# A nanobody against a Campylobacter DUF2018 protein

A lone tryptophan near the C-terminus is the landmark of this site on a DUF2018 domain-containing protein from Campylobacter. Around it lies a largely helical surface, with hydrophobic side chains on one side and a run of acidic ones on the other. Every structure and binding effect described here is predicted by computation, and none is measured.

Target sequence: MDLQIQKCIDLLNRYKDELTYEQYKQNLSIIGNSAIEGMYLDEEDIFDLIRIDRGEDSEDIMNEKLRAWGVK

Starting nanobody: EVQLVESGGGLVQPGGSLRLSCAASGVTSSNNDMGWFRQAPGKGREFVATHFRFIGRPRTNYADSVKGRFTISRDNAGNSVYLQMNSLRAEDTAVYYCLFYRRGGLPEPEEYEYWGQGTQVTVSS

Computed backbone of the complex, before any changes:
Amino acid sequence: MDLQIQKCIDLLNRYKDELTYEQYKQNLSIIGNSAIEGMYLDEEDIFDLIRIDRGEDSEDIMNEKLRAWGVK
Amino acid sequence: EVQLVESGGGLVQPGGSLRLSCAASGVTSSNNDMGWFRQAPGKGREFVATHFRFIGRPRTNYADSVKGRFTISRDNAGNSVYLQMNSLRAEDTAVYYCLFYRRGGLPEPEEYEYWGQGTQVTVSS
């Protein structure tokens, strides 16, 4: 699935100037580790990672998705 | 084109159990979310359970009315979703619909949500 991994890296790179070196490296590691486990990230996942790097709480992002499903 | 086939519905007594299945065909990727909704006669469609992904990790959630009684699961390929329904009550009587949600991407799909035709669950003595 090298094309999907490269798509994720290309998308992440569009935001590289907004990230610290440590944040960028951590996001690359997440992309790579998920692929090793057979769980390829997509564009929605990359945007969620960028939101977390910007300071949003990951639990708040997840609750947003649950509200879209109709969970209260 | 994605098509969904629900099965496993039927008539059961209160306190009984049923297991619903939903098989997706025409799936082109593994990165999709699935869930269950239900609709009782004369009521709106309501959320039951979801099996979704968040940053590479599977997650589940349930409507409060079914927590502790219903369990959602997926097969390893991710093309089928199941709903184990235990301790069934009369208020669980409804048509149960499988939802398949295509996650966004490039190019953006024209259709994000796919619904099954439904399977009837009737809980009655």

Residues are numbered sequentially along each chain, without an antibody numbering scheme. At the start, the nanobody's D33, F37, F47, T50 and L99 surround the target's tryptophan, W69. CDR2 lies against the helices, while R103 in CDR3 forms salt bridges with target D42 and D45. Mutations are always in the nanobody, and the residues they contact are the target's. Each variant is compared with the working design, the best so far, which is unchanged unless a variant replaces it.

## CDR2 and CDR3 on the target's helices

The first variant combines F54N and Y101L. In CDR2, F54 rests against target D48, S58, I61, M62 and K65, whereas Y101 in CDR3 only grazes W69. The modelled interaction gets much weaker, and no reliable pose emerges. A small polar amide is probably a poor substitute for a ring covering so much surface, though Y101L may contribute.

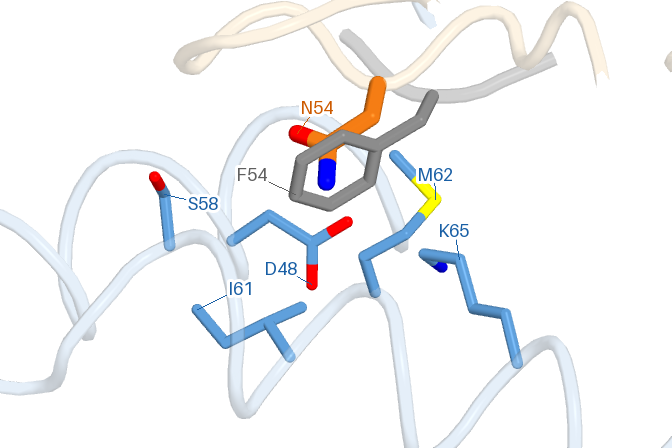
F54N beside target D48, S58, I61, M62 and K65, with the old side chain gray, the new one orange and target residues blue. These views use one predicted model apiece and draw its polar contacts as dashes; the discussion ignores those that don't recur across predictions.

R53P and I55L both alter CDR2. R53 lies at the edge of target M39 and Y40, while I55 contacts D48 and L49 and hydrogen-bonds to D45 through its backbone. The pair weakens the modelled interaction. P53 reaches M39 and L55 keeps both packing partners, but the backbone bond disappears, suggesting that one or both mutations distort the loop.

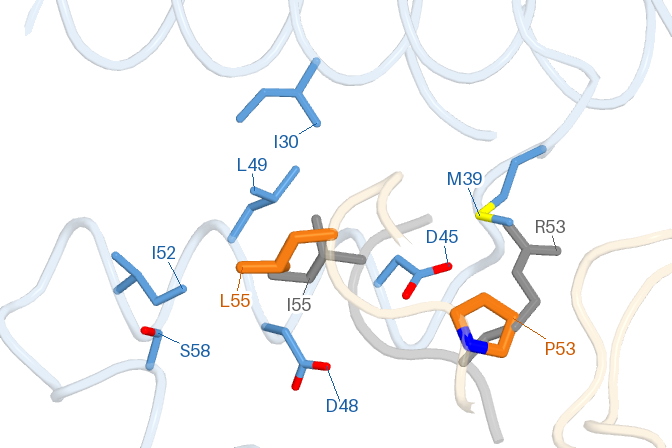
I55L and R53P near target M39, D45, D48 and L49.

In CDR3, G104R and L106I replace a glycine that skims target E43 and E44 and a leucine that skims E43. The modelled interaction gets stronger, and this variant becomes the working design. R104 lies against E44 and adds a backbone hydrogen bond to it, I106 meets target L11 and F47, and the nanobody's Y101 settles onto W69. Turning marginal positions into real contacts plausibly explains the gain, which belongs to the pair.

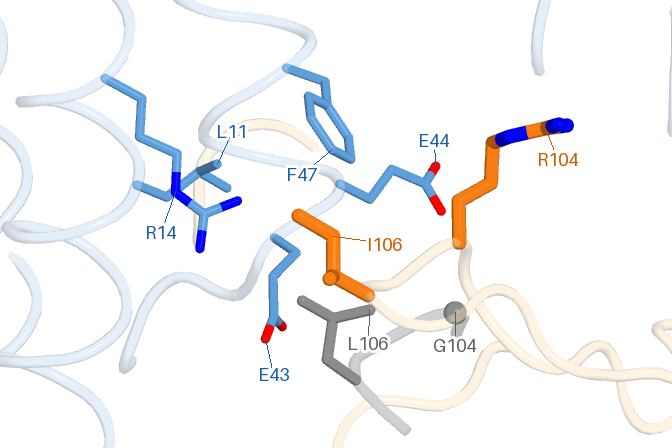
L106I and G104R with target L11, R14, E43, E44 and F47.

R57S removes a CDR2 arginine that pairs with target E37 and touches M39, and R104G undoes the arginine at E44. The result is a weaker modelled interaction. Neither replacement holds a steady contact, and the backbone bond from the nanobody's G56 to D45 also goes. An acidic surface probably favors keeping these long, basic side chains.

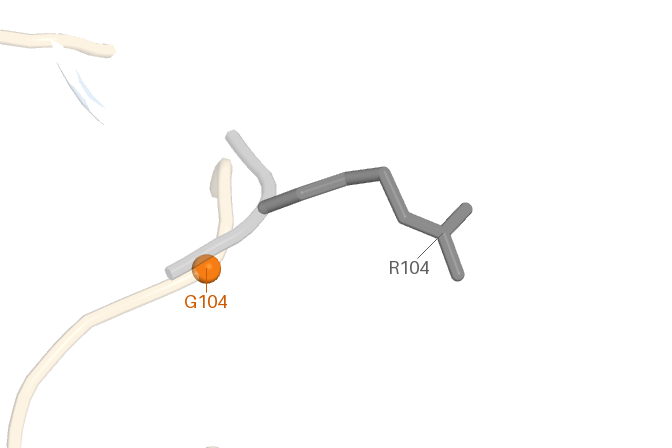
R104G, with the earlier nanobody laid onto the new pose and no target residue near enough to draw.

F52Y adds a hydroxyl to the CDR2 ring that lies on target M62 and L66, and F54R puts a charge in place of its neighbor on the helices. The modelled interaction weakens sharply, leaving no dependable pose. Both mutations bring polar groups to a partly hydrophobic surface, a likely source of trouble.

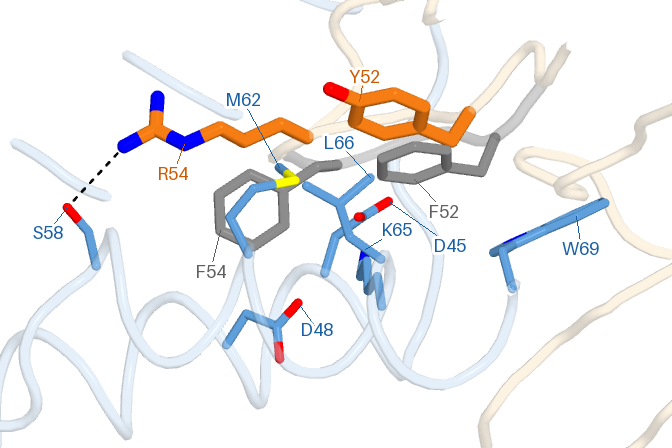
F54R and F52Y among target D48, S58, M62, K65, L66 and W69.

M34T changes a CDR1 residue on the fringe of W69, while F54A strips the ring from position 54. Here the modelled interaction is weaker. T34 stays peripheral, A54 retains only K65, and the nanobody's I55 loses L49 and its bond to D45. New salt bridges from R53 to target D42 and D45 apparently cannot repay the lost packing.

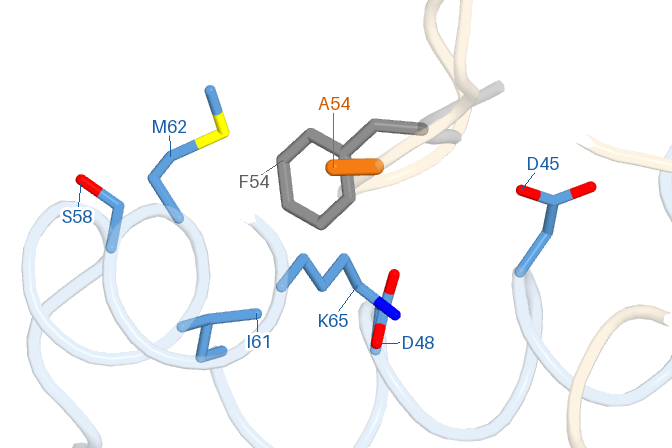
F54A with target D45, D48, S58, I61, M62 and K65.

## The loop from M39 to D42 and its neighbors

R53S shortens an arginine that now hydrogen-bonds to the backbone of target Y40, and R104D reverses the charge beside E44. Together they make the modelled interaction weaker. Neither new residue keeps a stable contact, and the nanobody's R57 lets go of E37 and M39. Repulsion between D104 and the acidic patch is a reasonable explanation.

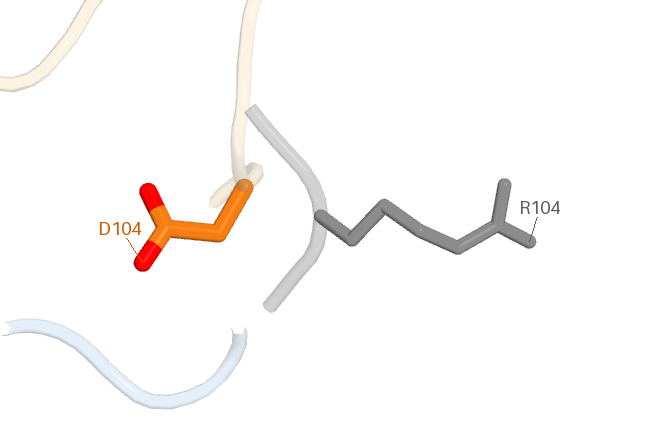
R104D, with the earlier nanobody superposed on the new pose and no target residue within drawing range.

N31Y and R53K replace two residues that hydrogen-bond to the Y40 backbone; N31, in CDR1, also bonds to target D42. The modelled interaction weakens. Y31 keeps the backbone bond and leans on Y40, and K53 bridges to D42 and D45, but the nanobody's R104 leaves E44 and I106 leaves L11. The local gains seem to come at the expense of CDR3.

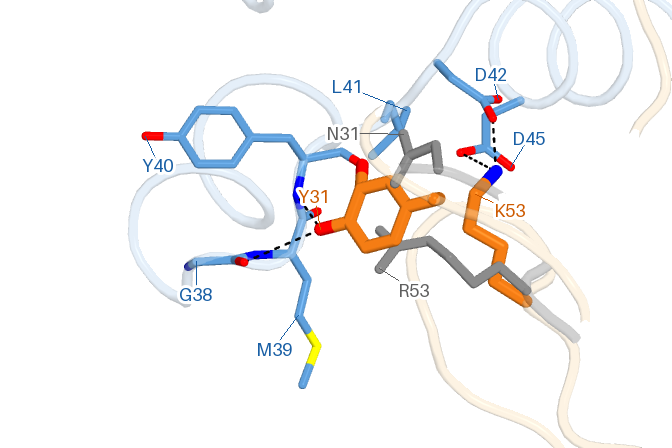
N31Y and R53K beside target Y40, D42 and D45.

N31R lengthens that same partner of Y40 and D42, while F54P exchanges the ring on the helices for proline. A much weaker modelled interaction follows, with no trustworthy pose. Proline removes aromatic surface and constrains the backbone, so it may well outweigh any attraction between R31 and the nearby acids.

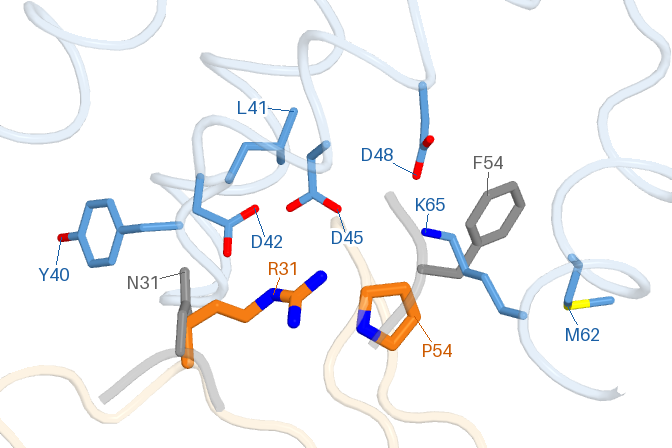
N31R and F54P, with the variant laid onto the earlier pose, near target Y40, D42, D48, M62 and K65.

F54Q tries a longer amide on the helices, alongside P58Y at a CDR2 proline touching target M39. The modelled interaction becomes far weaker. Y58 still meets M39, but Q54 keeps only M62 and a new hydrogen bond to the backbone of target S58, and the R57 bridge to E37 is lost. One hydrogen bond appears insufficient to replace broad packing.

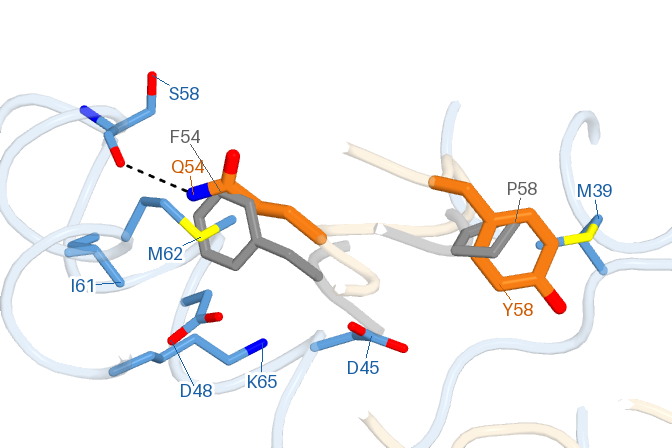
F54Q and P58Y with target M39, D48, S58, I61, M62 and K65.

## Around W69

G35V adds a side chain to a CDR1 glycine that brushes W69, and F52L replaces the ring on target M62 and L66. This pair leaves the modelled interaction much weaker. V35 and L52 both reach W69, but the nanobody's F37 loses it. The valine may crowd the space around the tryptophan.

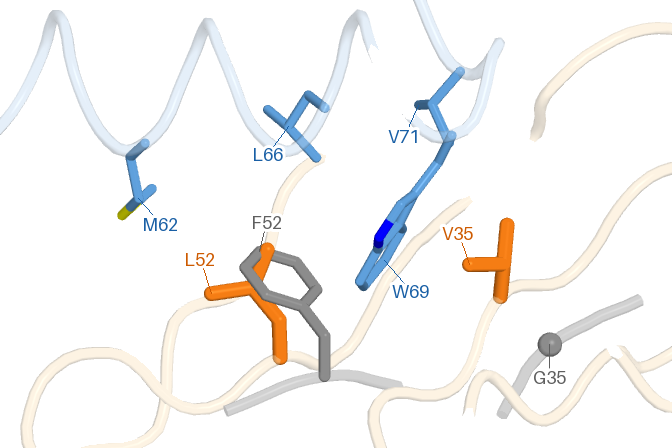
F52L and G35V near target M62, L66, W69 and V71.

F52L returns, again replacing the ring on M62 and L66, now with Y101R at the tyrosine resting on W69. The modelled interaction gets stronger, and both mutations enter the working design. L52 contacts M62 and W69, while R101 stays on the tryptophan, where a cation–π interaction is possible. Neither mutation is isolated, but leucine is evidently tolerated, which points to G35V as the previous variant's problem.

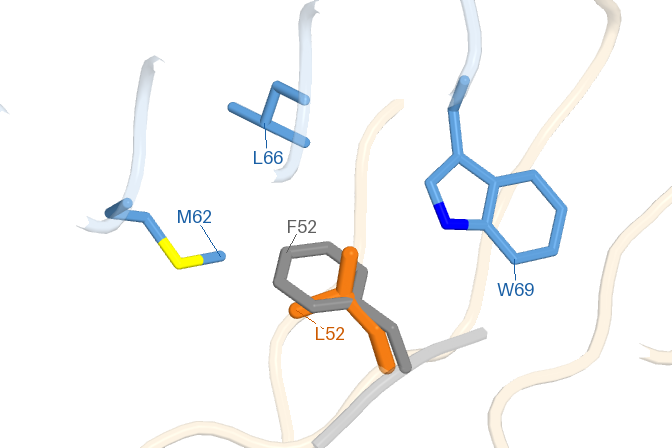
F52L beside target M62, L66 and W69.

G56W enlarges a CDR2 glycine lying just off target S34, M39, L41 and D45, and R59M removes a charge from a residue touching M62. The modelled interaction is far weaker. W56 fits against I30, S34, M39 and L41 and bonds to D45 through its backbone, and M59 keeps M62. However, the nanobody's L52 loses M62 and N31 loses Y40, so the added bulk may displace its neighbors.

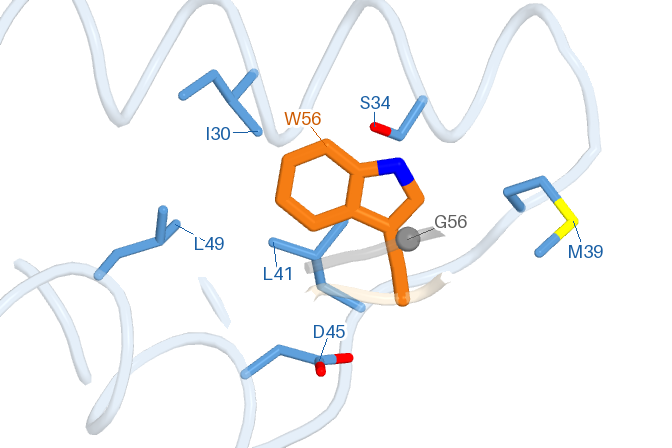
G56W with target I30, S34, M39, L41, D45 and L49.

G35M again fills the space beside W69, while R104K swaps the arginine, now touching target E44 and F47, for lysine. The modelled interaction gets much weaker. M35 reaches W69 as the nanobody's F37 and T50 lose it, echoing the valine variant. K104 makes no lasting contact, hinting that positive charge alone is not enough there.

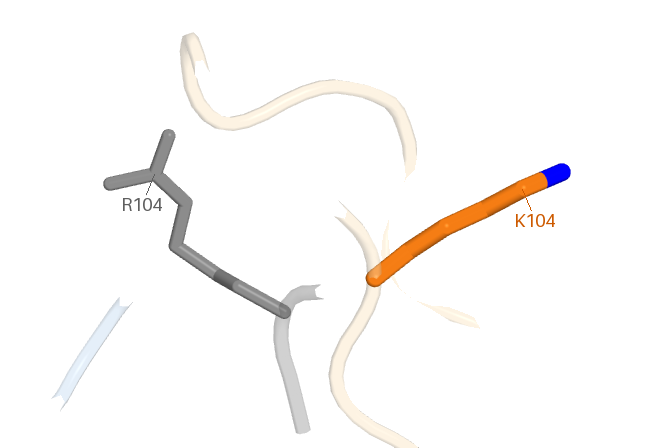
R104K, with the earlier nanobody overlaid on the new pose and no target residue close enough to show.

D33S and R101L change two residues touching W69, of which D33 in CDR1 also sits near the like-charged target E44. The modelled interaction weakens greatly. S33 hydrogen-bonds to W69 and L101 contacts A68 and W69, but the pose shifts and the nanobody's R103 loses D42. Relieving a local repulsion does not seem to offset that movement.

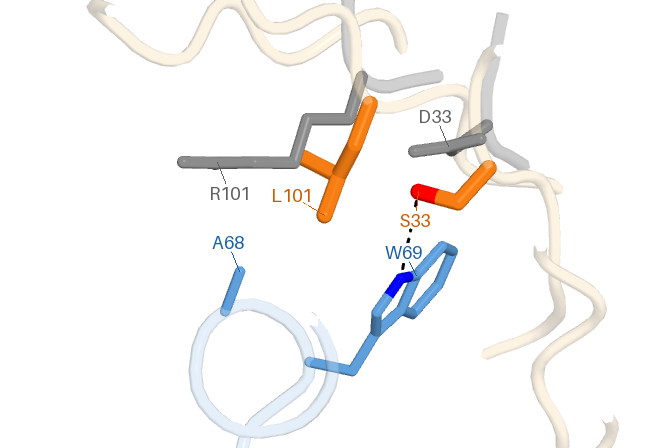
R101L and D33S with target A68 and W69.

## The acidic patch and the rim of W69

R101Y and R104G restore the starting residues in place of the arginine on W69 and the one on target E44 and F47. The modelled interaction turns much weaker. Y101 still touches W69, but G104 merely grazes E43, and R103 no longer lies against D42. This is consistent with CDR3 arginines suiting the site, although their contributions cannot be separated.

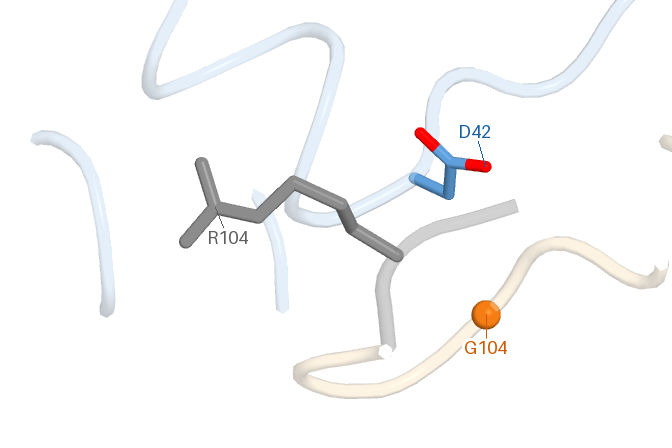
R104G near target D42, with the earlier nanobody laid onto the new pose.

N31P replaces the asparagine on target Y40 and D42, and R103Y an arginine that now bridges D42, E44 and D45, despite lying near K65. The outcome is a far weaker modelled interaction. P31 has no consistent partner and Y103 only rests against E44. A neutral ring cannot form those salt bridges, which probably explains part of the loss.

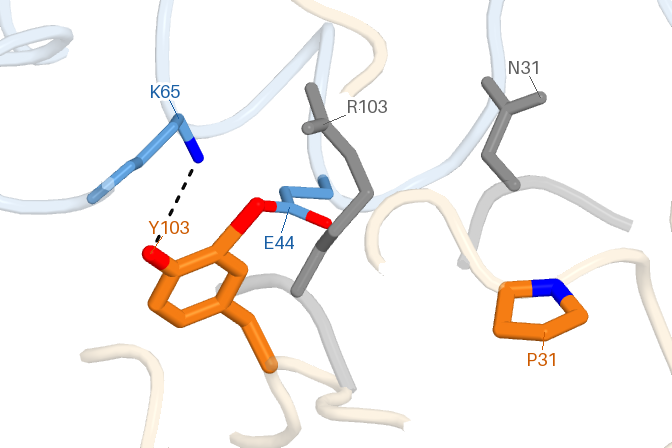
R103Y and N31P near target E44 and K65, with the earlier nanobody superposed on the new pose.

F54R and R103F exchange the chemistry of the ring on the helices and the arginine among the acids. The modelled interaction gets much weaker, and the nanobody cannot be placed with confidence. Each new side chain seems ill matched to the surface it inherits.

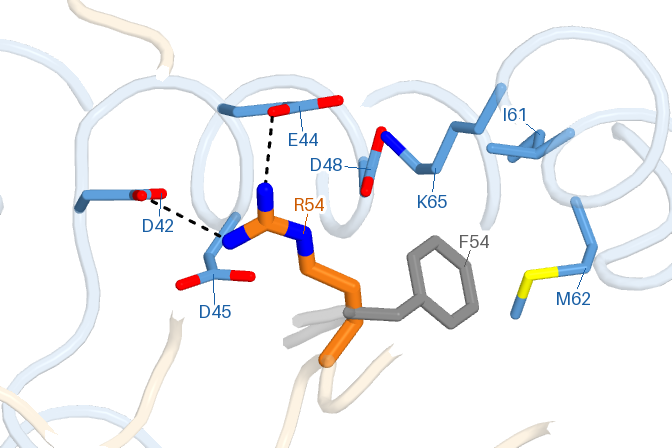
F54R with target D42, E44, D45, D48, I61, M62 and K65.

In CDR2, T50V replaces a hydroxyl with a methyl beside W69, and R53T shortens the arginine that bonds to the backbone of target M39 and Y40. The modelled interaction gets stronger, and both are kept. V50 stays on W69, the nanobody's F47 gains contact with it, and G56 regains its backbone bond to D45, while T53 only skirts D45. A less polar setting for the tryptophan may help, as may a relaxed loop; the arginine's bonds appear dispensable.

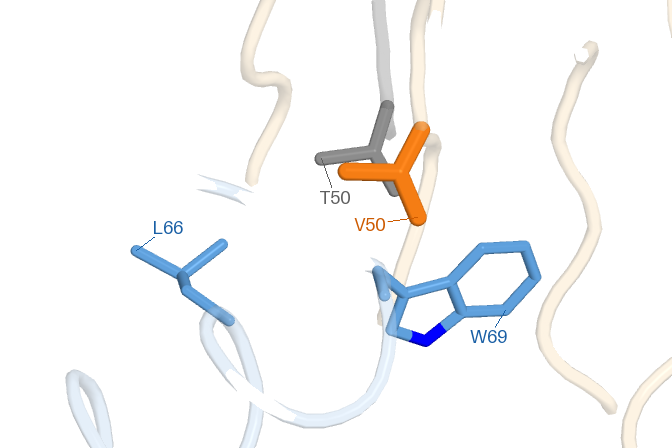
T50V beside target L66 and W69.

## What the target asks of a binder

The best design carries T50V, F52L, R53T, Y101R, G104R and L106I. Its modelled interaction is much stronger than the starting nanobody's, and its interface is predicted with confidence.

Final nanobody: EVQLVESGGGLVQPGGSLRLSCAASGVTSSNNDMGWFRQAPGKGREFVAVHLTFIGRPRTNYADSVKGRFTISRDNAGNSVYLQMNSLRAEDTAVYYCLFRRRRGIPEPEEYEYWGQGTQVTVSS

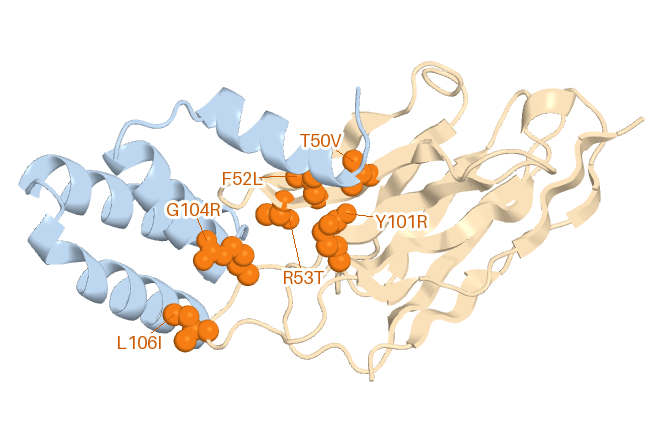
The whole final complex, with the target pale blue, the nanobody pale orange and side chains that differ from the start as orange spheres.

Because mutations came in pairs, preferences at single positions remain inferences. The predictions favor a largely hydrophobic enclosure for target W69, built from the nanobody's F37, F47, V50 and L99, with D33 and R101 alongside. They favor phenylalanine at 54 across the helices, since every variant replacing it fares worse, flanked by L52 on target M62 and I55 on D48 and L49.

On the acidic side, they favor arginine at 57 for target E37, at 103 for D42, E44 and D45, and at 104 for E44. The nanobody's N31 supplies a hydrogen bond to the Y40 backbone, and I106 covers target L11 and F47.

The predictions disfavor side chains at the nanobody's glycines 35 and 56, small or polar residues at 54, aromatic rings at 103, and glycine, aspartate or even lysine at 104. Above all, they disfavor new contacts that dislodge established ones.